Side-chain changes in a nanobody directed at a CsbD-like protein

The target is a CsbD-like domain-containing protein from Guyparkeria.

Target sequence: MKWDHIAGNWRNFIGHAEEYWGRITGDEFAVIEGKKDELIGKIQRRYGVSEKEAREQVREFQRKMKEELGPGGLPKD

Starting nanobody, numbered sequentially along the chain: DVQLVESGGGLVQAGGSLGLSCAASGTISSKSEMGWYRQAPGKQREMVATSLPGGSTIYADSAKGRFTISRDNAKNTVYLQMNSLKPEDTAVYYCNYVAKRGSSDYADYWGQGTQVTVSS

The two are predicted to dock like this:
Amino acid sequence: MKWDHIAGNWRNFIGHAEEYWGRITGDEFAVIEGKKDELIGKIQRRYGVSEKEAREQVREFQRKMKEELGPGGLPKD
Amino acid sequence: DVQLVESGGGLVQAGGSLGLSCAASGTISSKSEMGWYRQAPGKQREMVATSLPGGSTIYADSAKGRFTISRDNAKNTVYLQMNSLKPEDTAVYYCNYVAKRGSSDYADYWGQGTQVTVSS
Repeated sequence: MKWDHIAGNWRNFIGHAEEYWGRITGDEFAVIEGKKDELIGKIQRRYGVSEKEAREQVREFQRKMKEELGPGGLPKD
Repeated sequence: DVQLVESGGGLVQAGGSLGLSCAASGTISSKSEMGWYRQAPGKQREMVATSLPGGSTIYADSAKGRFTISRDNAKNTVYLQMNSLKPEDTAVYYCNYVAKRGSSDYADYWGQGTQVTVSS
């Protein structure tokens, strides 16, 4: 799933994102507003990982969303 | 209310291997974040490995290539296989469970810790 699709529908994805990264709250995701670099920075700080690892986790999230919802899907629950 | 029970710690020679396990009980979700942290004397507690609910894993740089986290969701148990152990891996290892508290907070649950000592 492309990031532009997630970012354009960020409110629909917050629930999946907060289940995916347990150390980032729903309110923090709301402040991020689908900004990829902000999410990467938050992952780095909360998990103590490099930017490279944080970017890989975001790519893995995109892949999981494609698997669960299809390439243009939206969370329904 | 989450309870965590670690096991598997002990004394091992440098270059050796050791497996840790942690069983979670209480008000728990099989789709929760769990992980392993460690604290050596005089140092801050640091992340070693994290198992994300979707099956993805995160490793500290010091653990990559040597440690493997795995999970049995049916038993709510997380494992840490540690290979090629070094004296600097000596620490108390803590199991961690992360619970969401609404949209504004989360809570960490910790086990009592298990000592891992790696001798030269």

All structures here are models, and every effect on binding is predicted from them rather than measured.

(1) After G54A, the predicted affinity for the target is higher. In the binder's CDR2, G54 makes a backbone hydrogen bond to target K64, whereas A54 rests against target Y20. Nearby, binder L52 gains contact with target W21 and Y47, so closer packing on this aromatic patch probably outweighs the lost bond. This variant becomes the parent sequence, on which further changes are made.

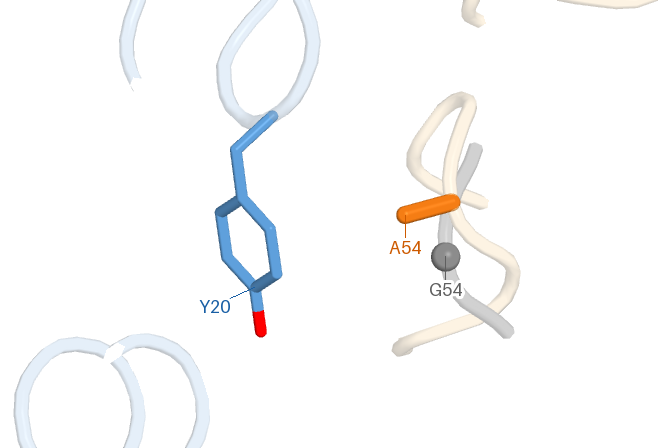
G54A beside target Y20, with the old side chain in gray, the new one in orange and target residues in blue. Each close-up shows one of several predicted models, with close polar atoms joined by dashes; the discussion ignores those that don't recur across predictions.

(2) Following K100R, the binder is expected to bind less tightly. In CDR3, K100 lies against target G22 and hydrogen bonds to the backbone of E18, W21 and I24. Arginine forms a salt bridge with target E18 but keeps only the backbone bond to that residue, and binder E33, L52 and I58 each lose some packing. The compact ammonium group of lysine seems better suited to this cluster of carbonyls, and K100 stays.

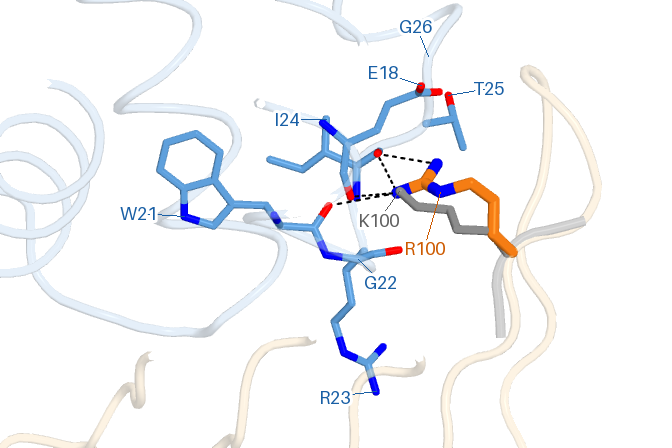
K100R with target E18 and the stretch from W21 to G26.

(3) K100R/Y106R is predicted to destabilize the complex. Binder R100 trades the backbone bonds of lysine for a salt bridge with target E18. Also in CDR3, R106 gives up the tyrosine's packing on target R23, instead pairing with E18, touching T25 and bonding to the backbone of G22 and I24. The new polar contacts apparently do not repay those displaced, and neither change is kept.

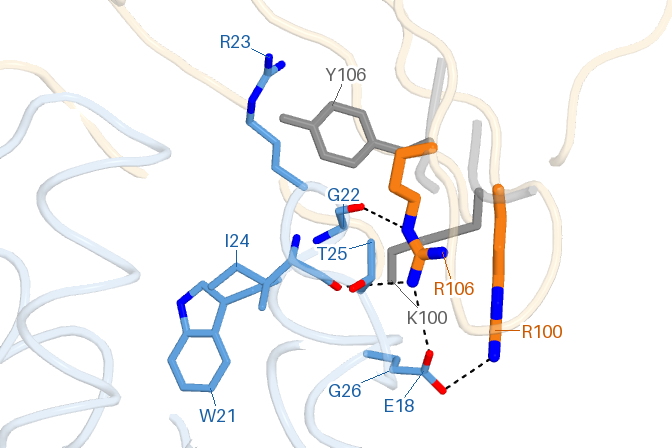
K100R/Y106R with target E18 and residues W21 to G26.

(4) As a result of S103Y/D108E, both in CDR3, computed affinity increases. Binder Y103 preserves the backbone pairing with target G26 and D27 and, although the serine's bond to D27 is lost, adds packing against E18, G26 and D27. Binder E108 maintains the salt bridge to target R23. Elsewhere, binder K31 gains a salt bridge with target E19, and binder S104 a hydrogen bond to target D27. The added ring surface is a plausible cause, but the two changes are not tested apart. Both enter the parent sequence.

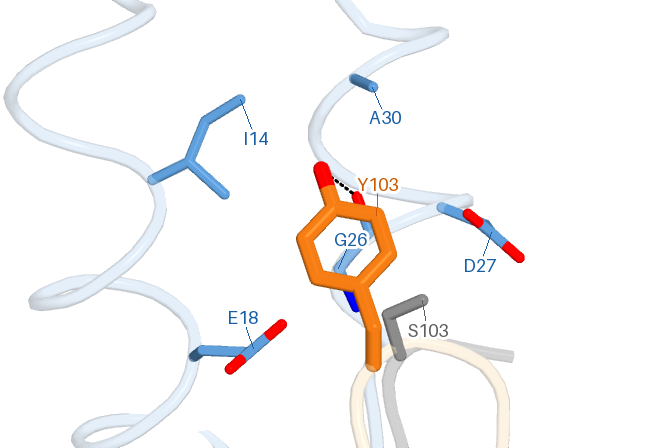
S103Y with target I14, E18, G26, D27 and A30.

(5) Predicted affinity for the D105S variant stays about the same. Either side chain at this CDR3 position only grazes target T25, which suggests that its charge matters little. A new salt bridge between binder K64 and target E56 brings no evident benefit, and the parent sequence retains D105.

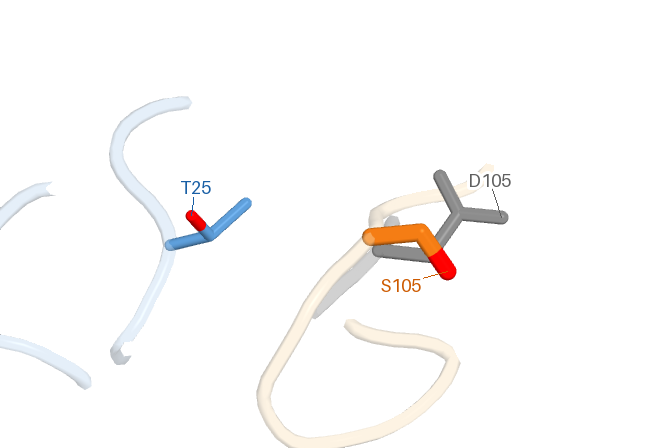
D105S beside target T25.

(6) After Y59H/Y106R, the modelled affinity is lower. In CDR2, Y59 is only marginally in touch with target V49 and E53, and histidine makes no lasting contact. Binder R106 again leaves target R23 for E18 and the backbone of G22 and I24, while binder K100 loses its bonds to the backbone of target E18 and W21. The two cations may compete for one site, though H59 could also contribute. The variant is set aside.

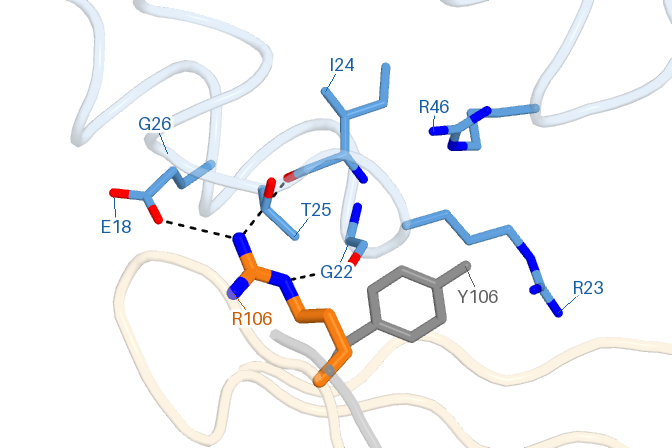
Y106R with target E18, G22 to G26, and R46.

(7) Following K31A/E33Q, the binder is expected to bind far less tightly, and it can no longer be placed reliably on the target. In the parent's CDR1, K31 pairs with target E19, while E33 forms a salt bridge with target R23 and hydrogen bonds to Y47 and the G22 backbone. Removing both charges presumably undoes this complementarity, although the share of each is unknown. Both parent residues remain.

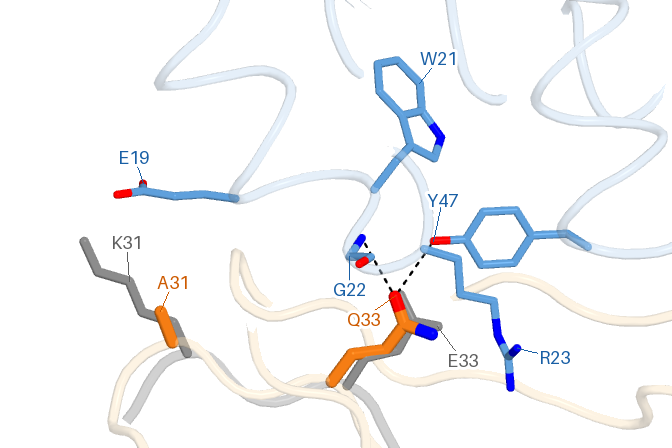
K31A/E33Q with target E19, W21, G22, R23 and Y47.

(8) L52D/Y103L strongly destabilizes the predicted complex, leaving no dependable binding geometry. Binder L52 normally sits against target Y20, W21 and Y47, where a carboxylate would probably be costly to bury. Leucine at binder position 103 also removes the ring that covers target E18, G26 and D27. Either change could be responsible, and neither is carried forward.

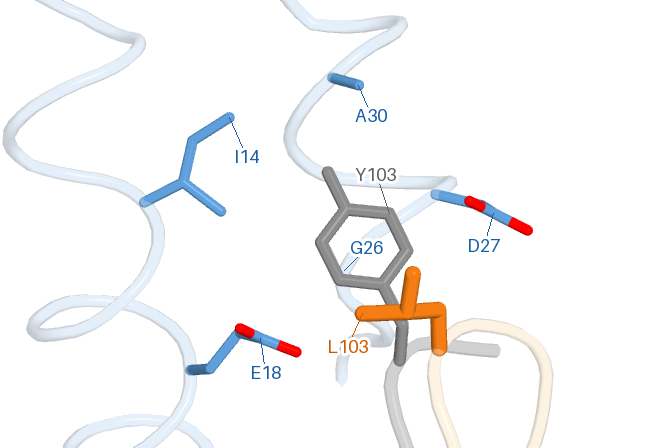
Y103L with target I14, E18, G26, D27 and A30.

(9) As a result of S56Y/I58F, both in CDR2, predicted affinity decreases sharply. Binder Y56 replaces a hydrogen bond to target Y20 with packing on target Y20 and K64. Binder F58 reaches target Y20 and keeps Q57, but loses the isoleucine's contacts with Y47 and E53. Because binder L52 also parts from target W21 and Y47, the added bulk seems to crowd it off the aromatic patch. The parent sequence is unchanged.

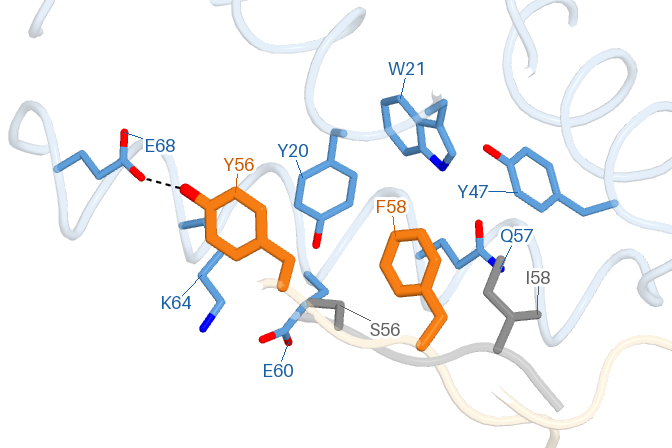
S56Y/I58F with target residues including Y20, W21, Y47, Q57 and K64.

(10) Predicted affinity for the A99V/G102S variant goes up. Neither CDR3 position has a persistent target contact beforehand, and afterwards S102 merely brushes target E18. Binder K100 gains packing on target E18 and binder Y103 on target I14, while binder K31 and P53 lose theirs on target E19. The contacts do not clearly explain the gain, which may reflect the shape of the loop. Both changes join the parent sequence.

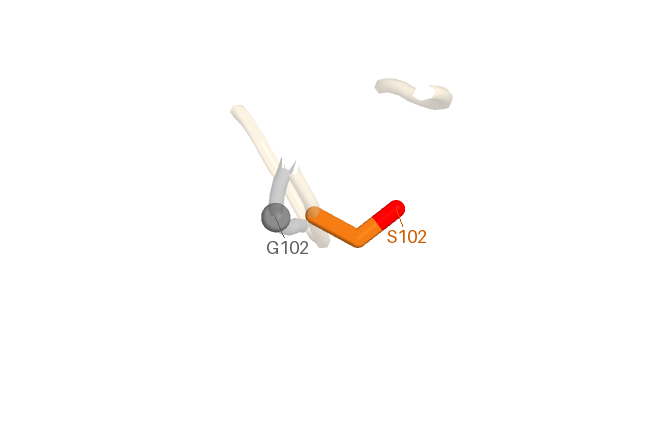
G102S, with no target residue near enough to be drawn.

(11) After E33I/Y103F, the computed affinity is much lower, and the model settles on no trustworthy arrangement. Isoleucine cannot reproduce the salt bridge from binder E33 to target R23, or its hydrogen bonds to G22 and Y47. Phenylalanine at binder position 103 removes only a hydroxyl, so the loss of E33 is the likelier cause, though it is not isolated. Neither change is kept.

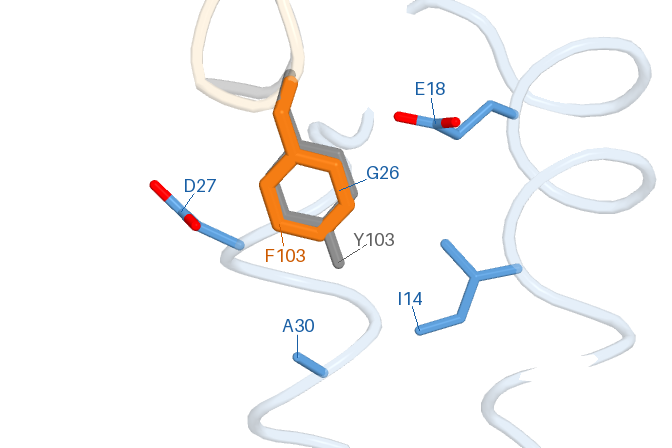
Y103F with target I14, E18, G26, D27 and A30.

(12) Following S56W/Y106Q, the binder is predicted to bind much more weakly, and its position on the target becomes uncertain. Tryptophan puts a large ring where binder S56 fits against target Y20, and glutamine removes the aromatic surface that binder Y106 offers to target R23 and T25. Crowding in CDR2 and lost packing in CDR3 are both plausible, and the parent sequence stands.

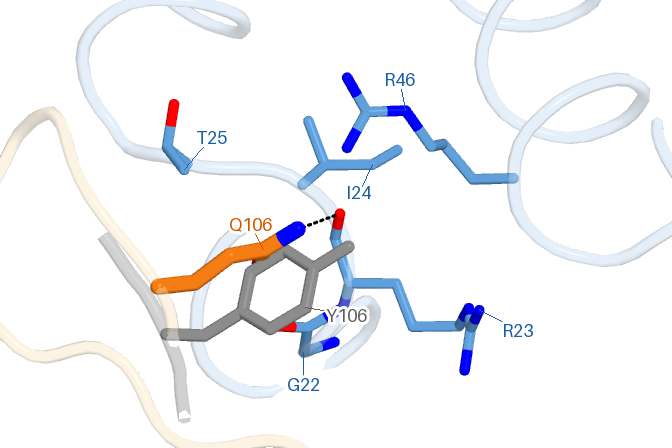
Y106Q with target G22, R23, I24, T25 and R46.

(13) S56Y greatly destabilizes the modelled complex. The tyrosine lies against target Y20 and K64, but the serine's hydrogen bond to Y20 is gone. The losses extend further: binder L52 leaves target W21, binder E33 no longer packs against target G22, and binder T57 loses its backbone bond to target Q57. A large side chain here appears sufficient to unseat its neighbours, and the change is not retained.

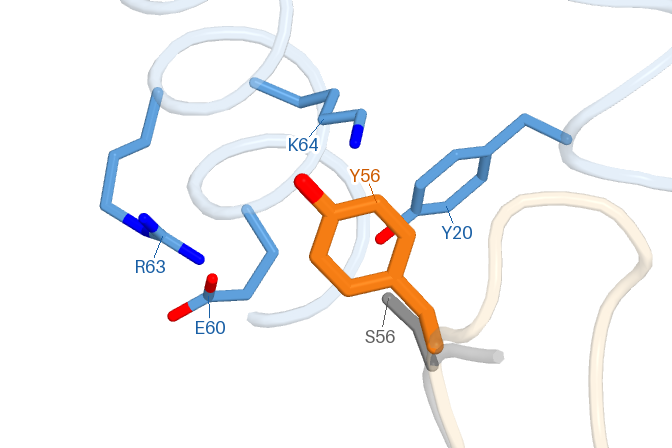
S56Y with target Y20, E60, R63 and K64.

(14) As a result of S56D, predicted affinity decreases. Aspartate keeps the hydrogen bond and packing with target Y20 and adds a salt bridge to target K64, but it also lies near the like charge of target E60. Binder L52 again loses target W21. Repulsion and the modest increase in size may together outweigh the new ion pair, so the parent sequence stays as it is.

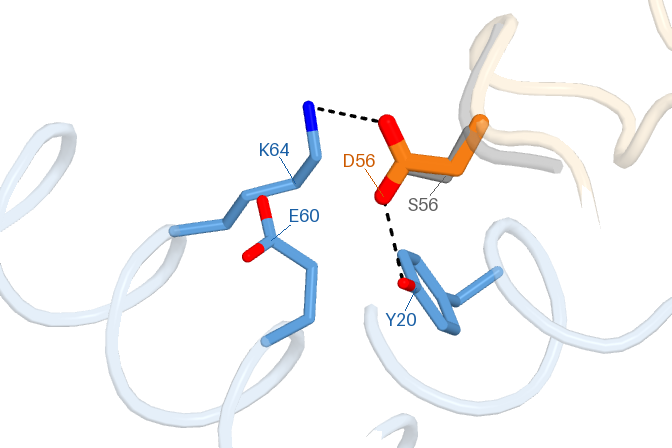
S56D with target Y20, E60 and K64.

(15) Predicted affinity for the S56G variant goes up. Glycine gives up the serine's hydrogen bond and packing with target Y20 and makes no stable contact of its own, so the contacts do not account for the gain. Taken with the tyrosine and aspartate results, it suggests that this part of CDR2 benefits more from space or backbone freedom than from a side-chain interaction. G56 passes into the parent sequence.

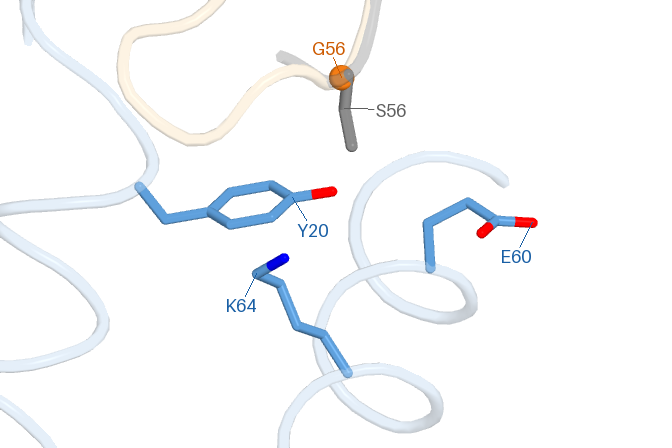
S56G with target Y20, E60 and K64.

(16) After K100R, the computed affinity is lower. In this background, arginine keeps the hydrogen bonds to the backbone of target E18, W21 and I24 and adds a salt bridge with E18. However, neither it nor binder E33 packs against target G22, a loss shared with variant 2. The preference for lysine may therefore depend on a close fit around G22 as well as on hydrogen bonding. K100 is retained.

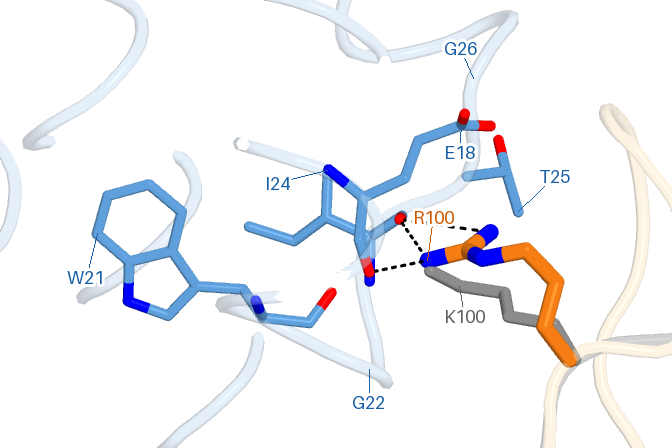
K100R with target E18, W21, G22, I24, T25 and G26.

(17) Following L52F/I58V, the binder is expected to bind far less tightly. Binder F52 still meets target Y20, W21 and Y47 and also reaches Q57, whereas the shorter V58 keeps target Q57 but loses Y47 and E53. Binder M47, in the framework, loses target Y47 too, and binder Y103 loses its backbone pairing with target D27. Both replacements are hydrophobic, so this surface seems to select for shape as well. Neither is adopted.

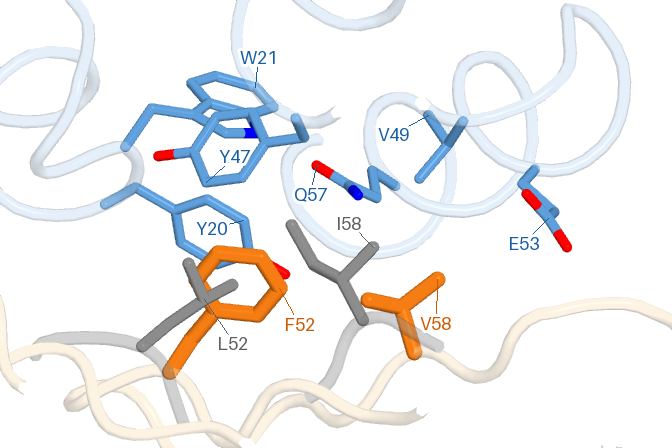
L52F/I58V with target Y20, W21, Y47, V49, E53 and Q57.

(18) L52I/Y59N is predicted to destabilize the complex severely. Binder I52 keeps only target Y20 from the aromatic patch, and N59 loses the tyrosine's faint contact with target V49 and E53. Target R23 also loses its salt bridge with binder E33 and its hydrogen bond with binder Y37. Branching closer to the backbone at position 52 may shift how the binder sits, although an effect of N59 cannot be excluded. The variant is not kept.

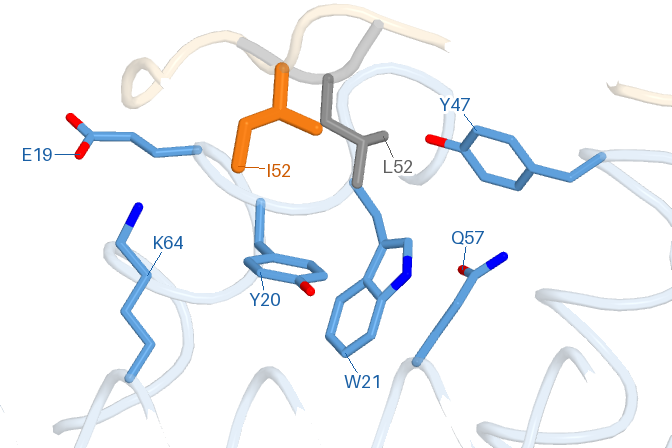
L52I with target E19, Y20, W21, Y47, Q57 and K64.

The best design overall is variant 15, which carries G54A/S56G/A99V/G102S/S103Y/D108E. Its predicted binding is far better than that of the starting nanobody, and its interface is modelled with confidence.

Final sequence: DVQLVESGGGLVQAGGSLGLSCAASGTISSKSEMGWYRQAPGKQREMVATSLPAGGTIYADSAKGRFTISRDNAKNTVYLQMNSLKPEDTAVYYCNYVVKRSYSDYAEYWGQGTQVTVSS

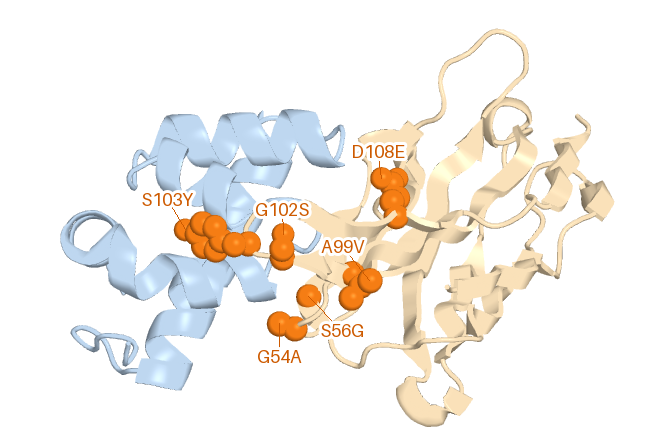
The whole final complex, with the target in pale blue, the binder in pale orange and side chains that differ from the start as orange spheres.

The predictions favor a binder that surrounds target R23 with complementary groups: acids at binder positions 33 and 108, hydrogen-bonding partners in Y37 and N96, and packing from V98 and Y106. Beside these, lysine is preferred at binder position 100, where it bonds to the target backbone and fits against G22. Binder Y103, gained together with E108, covers target I14, G26 and D27 while preserving the backbone pairing. Further salt bridges join binder K31 to target E19, and binder K64 to target E53 and E56.

Around target Y20, W21 and Y47, the predictions favor leucine at binder position 52 and isoleucine at 58, with small residues between them: alanine at 54 and glycine at 56. Single changes argue against a bulky or acidic residue at 56 and arginine at 100. Paired changes argue, less directly, against replacing binder E33, L52, I58 or Y106. In these models, an added salt bridge or larger ring does not pay when it disturbs the fit around target G22, R23 and the aromatic patch.